# Sequence variants of a helical minibinder against an ESAT-6-like protein

The binder covered a long, mostly helical face of an ESAT-6-like protein from Glycomyces, where a strip of aliphatic and aromatic side chains ran between polar and charged borders. All structures and binding outcomes described here were predicted in silico from a model's assessment of the interface, and none was measured.

Target sequence: MSSGQIKLDYATMEESSQRIHTDAQSINDALADLASKLDALEWEDAAAEAYQAQRTEWDQSLAKLNELLVQIGTAVDNAKIRYQEVEAANRARFM

Starting binder, 79 residues: AVKEAREKFREFVRRVKSVISLAEEEIRDLREEGEREEAERLKELLEKLIETFEKAIRIVVRFIEEAGSTREELEEILQ

The binder laid two helices along this face. In the middle, binder Phe12, Val19, Leu45 and Leu49 covered a patch that included target Ile27, Leu65, Leu69 and Ile72. At one end, binder Ile59, Val60 and Phe63 gathered around target Trp58, while at the other, binder glutamates approached target Val76, Arg82 and Tyr83. Each variant was made from, and compared with, the best design up to that point, termed the incumbent.

## V19I + F63L

Binder Val19, in the first helix, lay against target Asp23 and Leu69, and binder Phe63, in the second, sat among target Leu38, Tyr51, Gln54, Arg55 and Trp58. With isoleucine and leucine in their places, the variant scored below the starting design, which remained the incumbent. No reliable pose was obtained. Leucine may have filled the aromatic site less well, or isoleucine may have crowded its neighbours, but the two effects could not be separated.

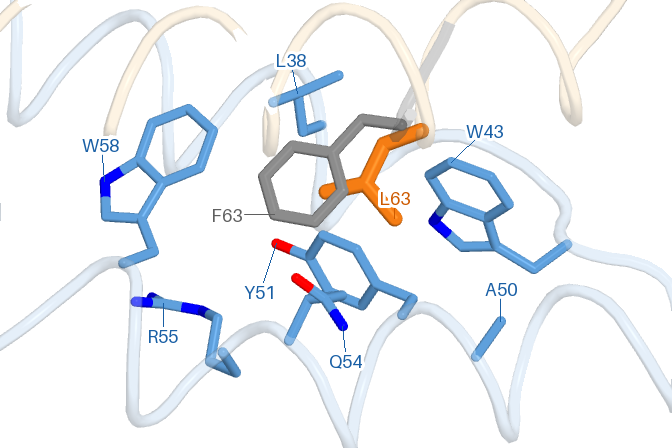
The F63L edit among target Leu38, Trp43, Tyr51, Gln54 and Trp58, with the old side chain in gray, the new one in orange and target residues in blue. Here and below, any dashes link polar atoms that lie close in one sampled model; some don't hold up in repeat predictions, and the text doesn't count them.

## V60T

Binder Val60, in the second helix, contacted target Leu34 and Trp58. When it became threonine, computed binding went up sharply, and this variant became the incumbent. Thr60 formed a hydrogen bond to target Trp58. Elsewhere, binder Arg62 gained a hydrogen bond to target Gln54, and binder Glu11 met target Ala30. Threonine keeps the branched shape of valine but exchanges a methyl for a hydroxyl, so it probably supplied a polar partner for the tryptophan without needing more room.

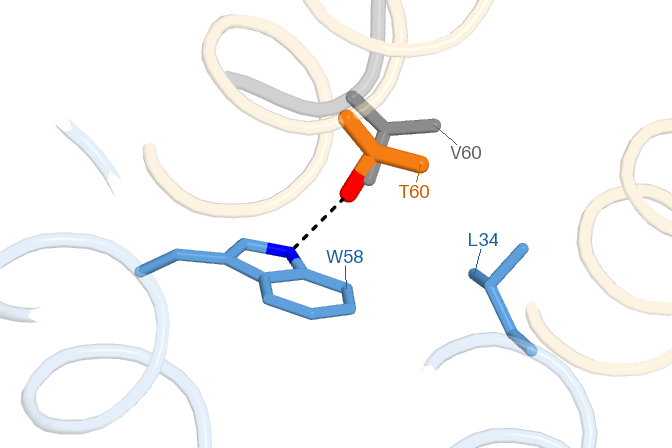
The V60T edit beside target Leu34 and Trp58.

## A1I + L45G

Binder Ala1, at the chain's tip, only grazed target Leu41, whereas binder Leu45, in the second helix, rested on target Gln71 and Ile72. Changing them to isoleucine and glycine was predicted to be very harmful. The complex could not be modelled with confidence. Glycine removes a hydrophobic side chain and tends to destabilize helices, which made it a plausible cause, although neither edit was tested alone.

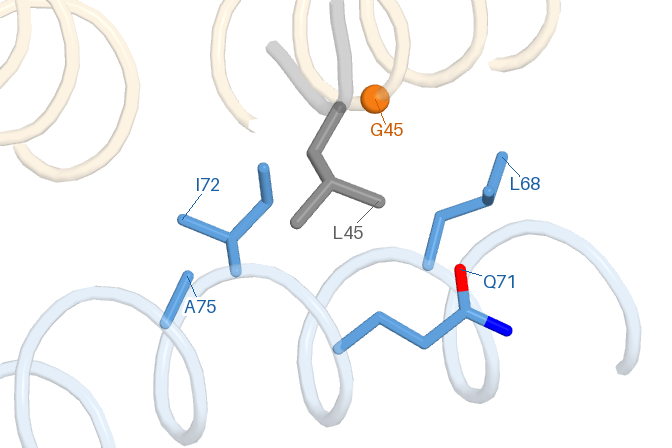
The L45G edit with target Leu68, Gln71, Ile72 and Ala75.

## F9I

Binder Phe9, in the first helix, made only marginal contact with target Leu34. The isoleucine variant scored far below the incumbent and gave no dependable pose. So light a contact did not explain the loss. The ring may instead have supported the packing between the binder's own helices.

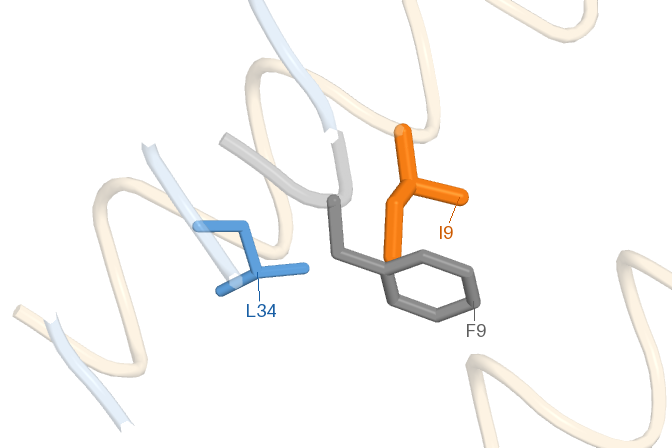
The F9I edit near target Leu34.

## K48F

Binder Lys48, in the second helix, lay against target Leu68. With phenylalanine there, computed binding went down steeply. Phe48 still touched target Leu68, and binder Arg15 lost its packing against target Asp23, changes too modest to account for the result. One possibility was that this border position suited a flexible, charged side chain better than a rigid hydrophobic ring.

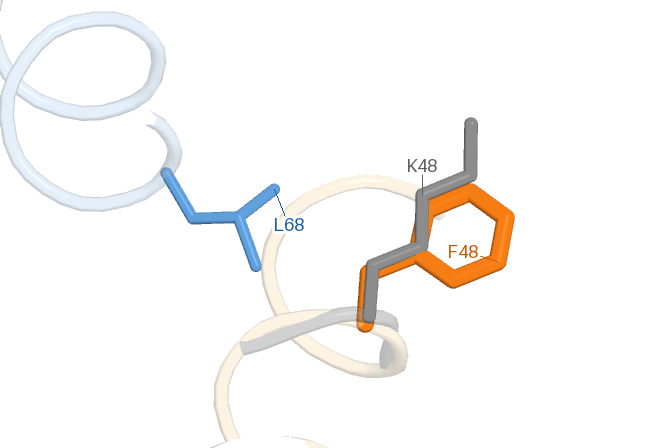
The K48F edit against target Leu68.

## F9I + T52W

This variant combined isoleucine in place of binder Phe9, which brushed target Leu34, with tryptophan in place of binder Thr52, a second-helix residue touching target Ser61, Lys64 and Leu65. It scored far below the incumbent, and its placement on the target was uncertain. Because F9I alone had caused a large drop, the effect of the tryptophan could not be read from this pair.

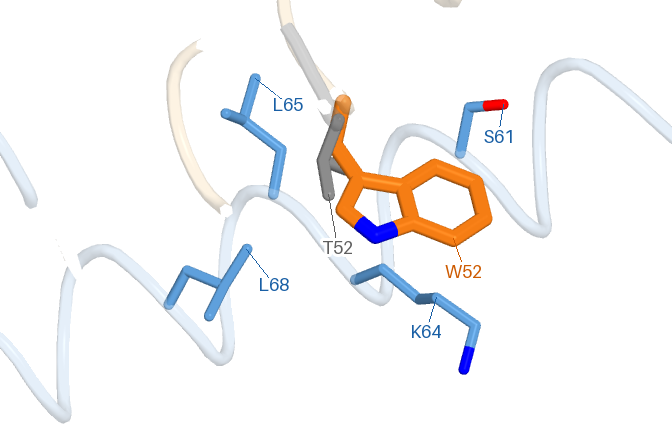
The T52W edit with target Ser61, Lys64, Leu65 and Leu68.

## T52Y + F63S

Binder Thr52, next to target Ser61, Lys64 and Leu65, became tyrosine, and binder Phe63, seated against target Leu38, Tyr51, Gln54 and Trp58, became serine. The pair was predicted to be strongly harmful. Tyr52 kept target Ser61 and Lys64 but exchanged Leu65 for Leu68. Ser63 made a hydrogen bond to target Gln54 and retained none of the ring's packing. Emptying that largely hydrophobic site was a likely cost, although added bulk at binder position 52 may also have contributed.

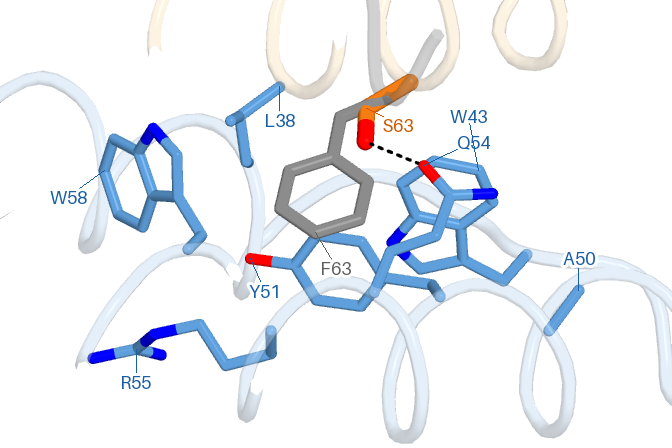
The F63S edit among target Leu38, Trp43, Tyr51, Gln54 and Trp58.

## E26V + E35L

Binder Glu26, in the first helix, touched target Val76. Binder Glu35, in the connecting loop, had paired with target Arg82 in the starting design but had no stable partner in the incumbent. With valine at 26 and leucine at 35, computed binding went up, and both edits were carried forward with V60T as the new incumbent.

Val26 contacted target Met13, and Leu35 settled against target Arg82, Tyr83 and Val86. Binder Leu30 also gained contacts with target Met13, Ala79 and Tyr83. Replacing the carboxylates with nonpolar groups probably let this end of the binder close onto a hydrophobic patch, but the share of each edit was unresolved.

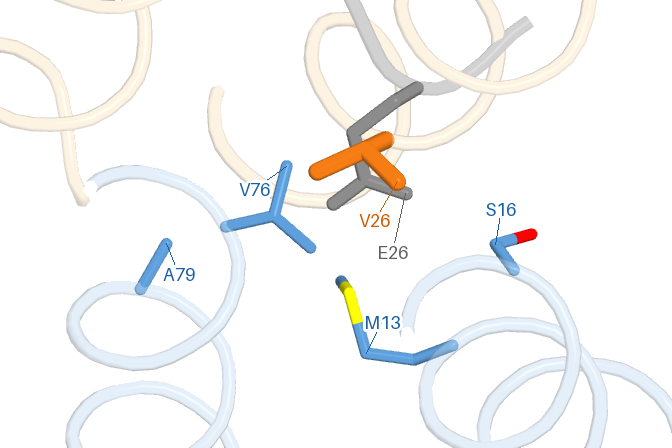
The E26V edit with target Met13, Ser16, Val76 and Ala79.

## K48E

Binder Lys48, still resting on target Leu68, was changed to glutamate. The charge reversal was predicted to be harmless but brought no gain, so the incumbent was kept. Glu48 made the same contact. Together with the phenylalanine result, this suggested that the position favored a flexible, polar side chain, with little regard to the sign of its charge.

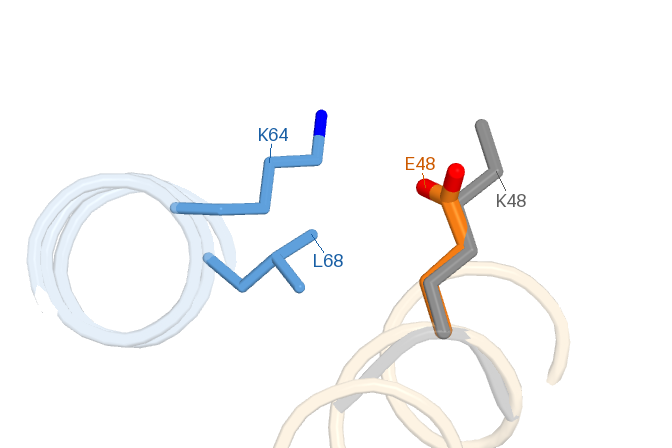
The K48E edit beside target Lys64 and Leu68.

## R15W + V16F

In the first helix, binder Arg15 lay along target Asp23, Ser26 and Ile27 and formed a salt bridge with that aspartate, while binder Val16 touched target Ile27. With tryptophan and phenylalanine at these positions, the variant scored below the incumbent. Trp15 kept the packing without the salt bridge, and Phe16 reached target Leu65 as well as Ile27. However, binder Glu11, Val19 and Lys55 lost their packing against target Ala30, Leu69 and Ser61, respectively. The adjacent rings may have propped the binder away from the surface, though neither could be blamed individually.

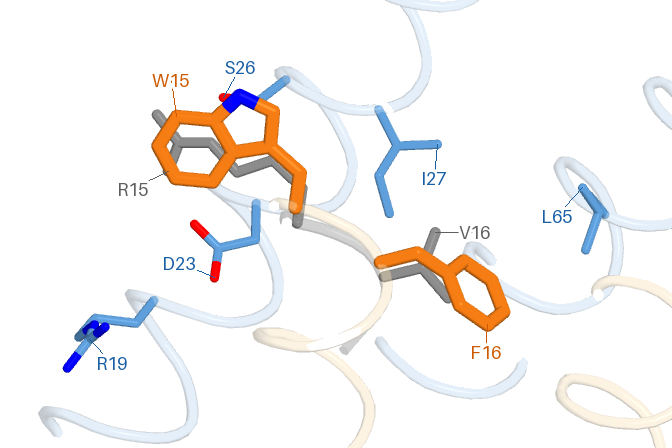
The R15W + V16F edits with target Arg19, Asp23, Ser26, Ile27 and Leu65.

## I64V

Binder Ile64, in the second helix, was only just in reach of target Leu34 and Leu38. Shortening it to valine sent computed binding down by a wide margin. Val64 had no persistent target contact, and binder Glu11, Leu30 and Lys55 parted from target Ala30, Tyr83 and Ser61, respectively. The local change did not explain so large an effect. The scattered losses suggested that the isoleucine helped to set the binder's shape or seating.

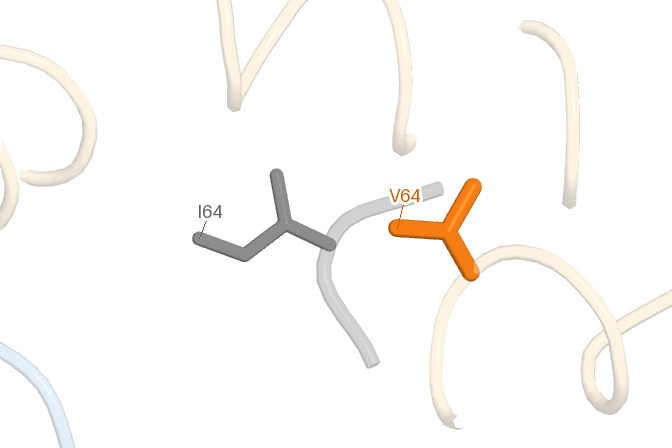
The I64V edit, with the old binder laid onto the new pose and no target residue close enough to be drawn.

## K8H

Binder Lys8, in the first helix, contacted target Asp33 and Leu34 and made a salt bridge with the former. The histidine variant scored about level with the incumbent and was not retained. His8 preserved both packing contacts but not the salt bridge, which implied that this ion pair contributed little, as is common for charges exposed to water.

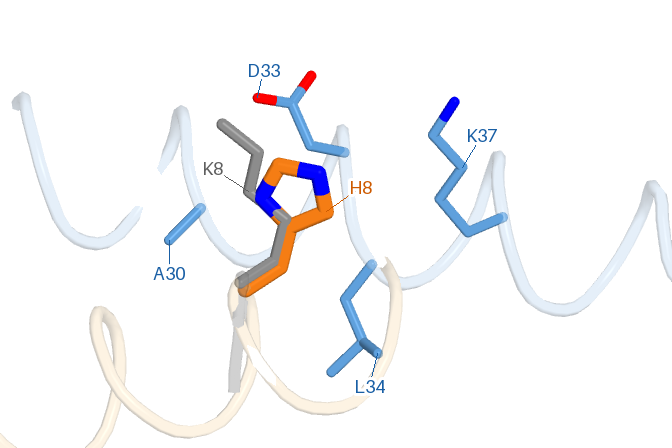
The K8H edit with target Ala30, Asp33, Leu34 and Lys37.

## R15Y

Besides pairing with target Asp23 and touching target Ser26 and Ile27, binder Arg15 sat near the like charge of target Arg19. Replacing it with tyrosine left computed binding essentially unchanged, and the incumbent stood. Tyr15 covered target Ser26 and Ile27, while binder Glu11 lost target Ala30. Relief of the repulsion between the arginines may have offset the missing salt bridge.

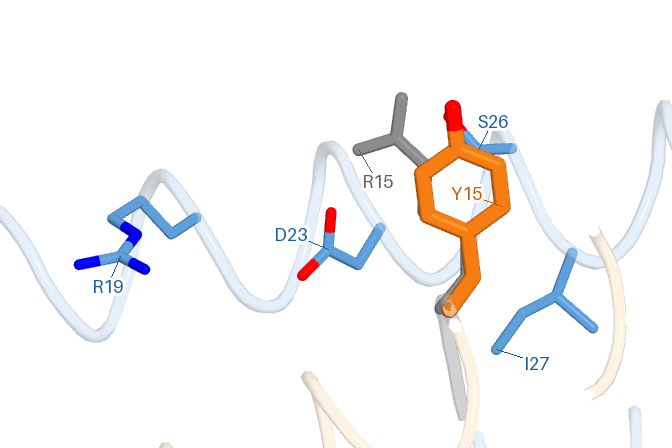
The R15Y edit beside target Arg19, Asp23, Ser26 and Ile27.

## R15A + A23G

Binder Arg15, which spanned target Asp23, Ser26 and Ile27, was cut back to alanine. Further along the same helix, binder Ala23, in faint contact with target Ile20, became glycine. The combination was predicted to be harmless, though it did not displace the incumbent. Ala15 touched only target Ile27, and Gly23 remained at the fringe of target Ile20. Binder Glu11 and Thr52 lost target Ala30 and Ser61, respectively. Neither original side chain appeared essential.

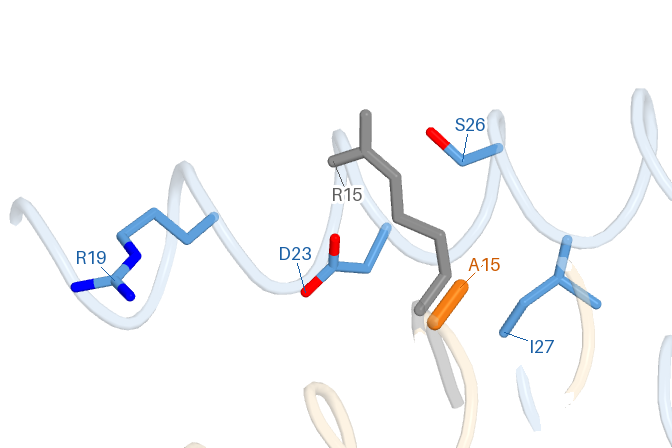
The R15A edit with target Arg19, Asp23, Ser26 and Ile27.

## A56K + E66R

In the second helix, binder Ala56 lightly touched target Trp58, Ser61 and Leu62, and binder Glu66 lay against target Trp43. With lysine at 56 and arginine at 66, computed binding went down. Lys56 reached target Leu31, Trp58 and Leu62 and formed hydrogen bonds to target Ser61 and the backbone of Trp58. Arg66 only skimmed target Trp43 and Ala50, and other binder residues lost packing with target Ser61 and Tyr83. Burying a charge among hydrophobic residues may have cost more than the new bonds returned, but the weaker contact at position 66 was another possible cause.

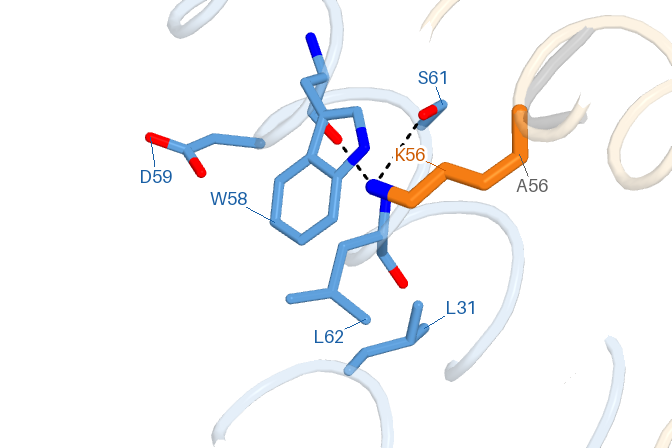
The A56K edit among target Leu31, Trp58, Asp59, Ser61 and Leu62.

## E33S + L42Y

Binder Glu33, late in the first helix, touched target Tyr83 close to the like charge of target Glu87. Binder Leu42, in the second helix, rested on target Ile72 and Val76. The variant with serine and tyrosine at these positions scored below the incumbent. Both new residues kept the packing partners, and Tyr42 added target Ala75. However, binder Glu38 no longer packed against target Ala79, and binder Arg41 lost its hydrogen bond to target Gln71. The larger ring may have displaced these neighbours, although its effect was not isolated from that of the serine.

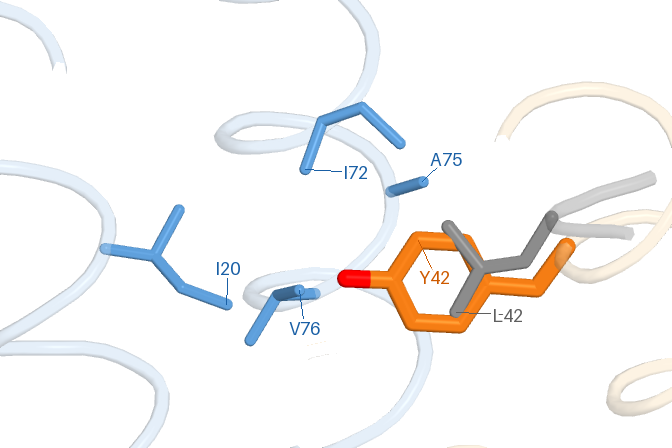
The L42Y edit with target Ile20, Ile72, Ala75 and Val76.

## R15G

Binder Arg15, with its contacts to target Asp23, Ser26 and Ile27, was replaced by glycine. Computed binding held about steady, and the incumbent was kept. Gly15 scarcely reached target Asp23 and Ile27. Binder Phe53 gained a contact with target Leu65, and binder Glu11 lost target Ala30. In line with the tyrosine and alanine variants, the arginine seemed to add little net binding in the model despite its extensive contacts.

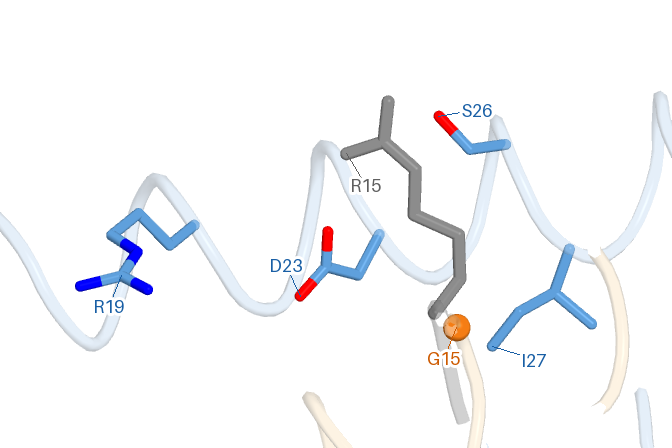
The R15G edit near target Arg19, Asp23, Ser26 and Ile27.

## E26V + E35L + V60T

The best design of the series carried E26V + E35L + V60T. It scored far above the starting design, and its interface was predicted with confidence.

Final binder sequence: AVKEAREKFREFVRRVKSVISLAEEVIRDLREEGLREEAERLKELLEKLIETFEKAIRITVRFIEEAGSTREELEEILQ

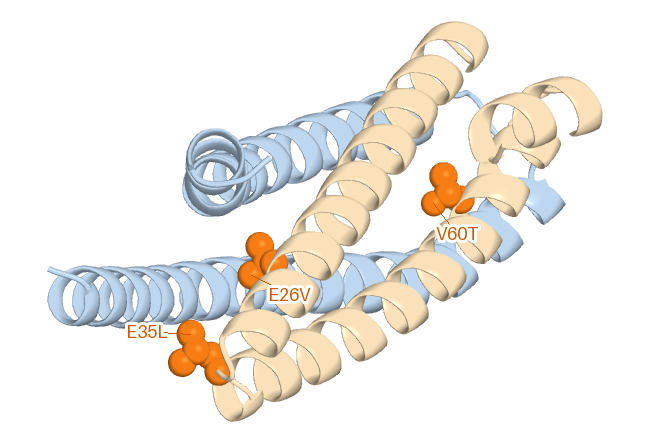
The whole final complex, with the target in pale blue, the binder in pale orange and the side chains changed by E26V + E35L + V60T as orange spheres.

## What the predictions favored against this target

The predictions favored a continuous nonpolar stripe on the binder. Its centre consisted of binder Phe12, Val16, Val19, Leu42, Leu45 and Leu49, set against target Ile27, Leu31, Leu65, Leu69, Ile72 and Val76. Around target Trp58, the clearest preference was for a small hydrogen-bonding threonine at binder position 60. The neighbouring site appeared to suit aromatic Phe63, although that residue was only changed in paired edits. At the opposite end, aliphatic side chains at binder positions 26 and 35 were jointly favored over glutamates and, with binder Leu30, covered target Met13, Tyr83 and Val86.

The polar borders were more permissive. The salt bridges of binder Lys8 and Arg15 were dispensable, and binder position 48 accepted either charge, though not phenylalanine. The predictions argued against trimming binder Phe9 or Ile64, even though both hardly met the target. Less directly, paired edits argued against glycine at binder position 45, a buried charge at 56, and large rings at 16, 42 or 52. Where a larger side chain gained contacts while its neighbours lost theirs, the variant's computed binding went down, so the predictions favored side chains that kept the whole length of the binder seated.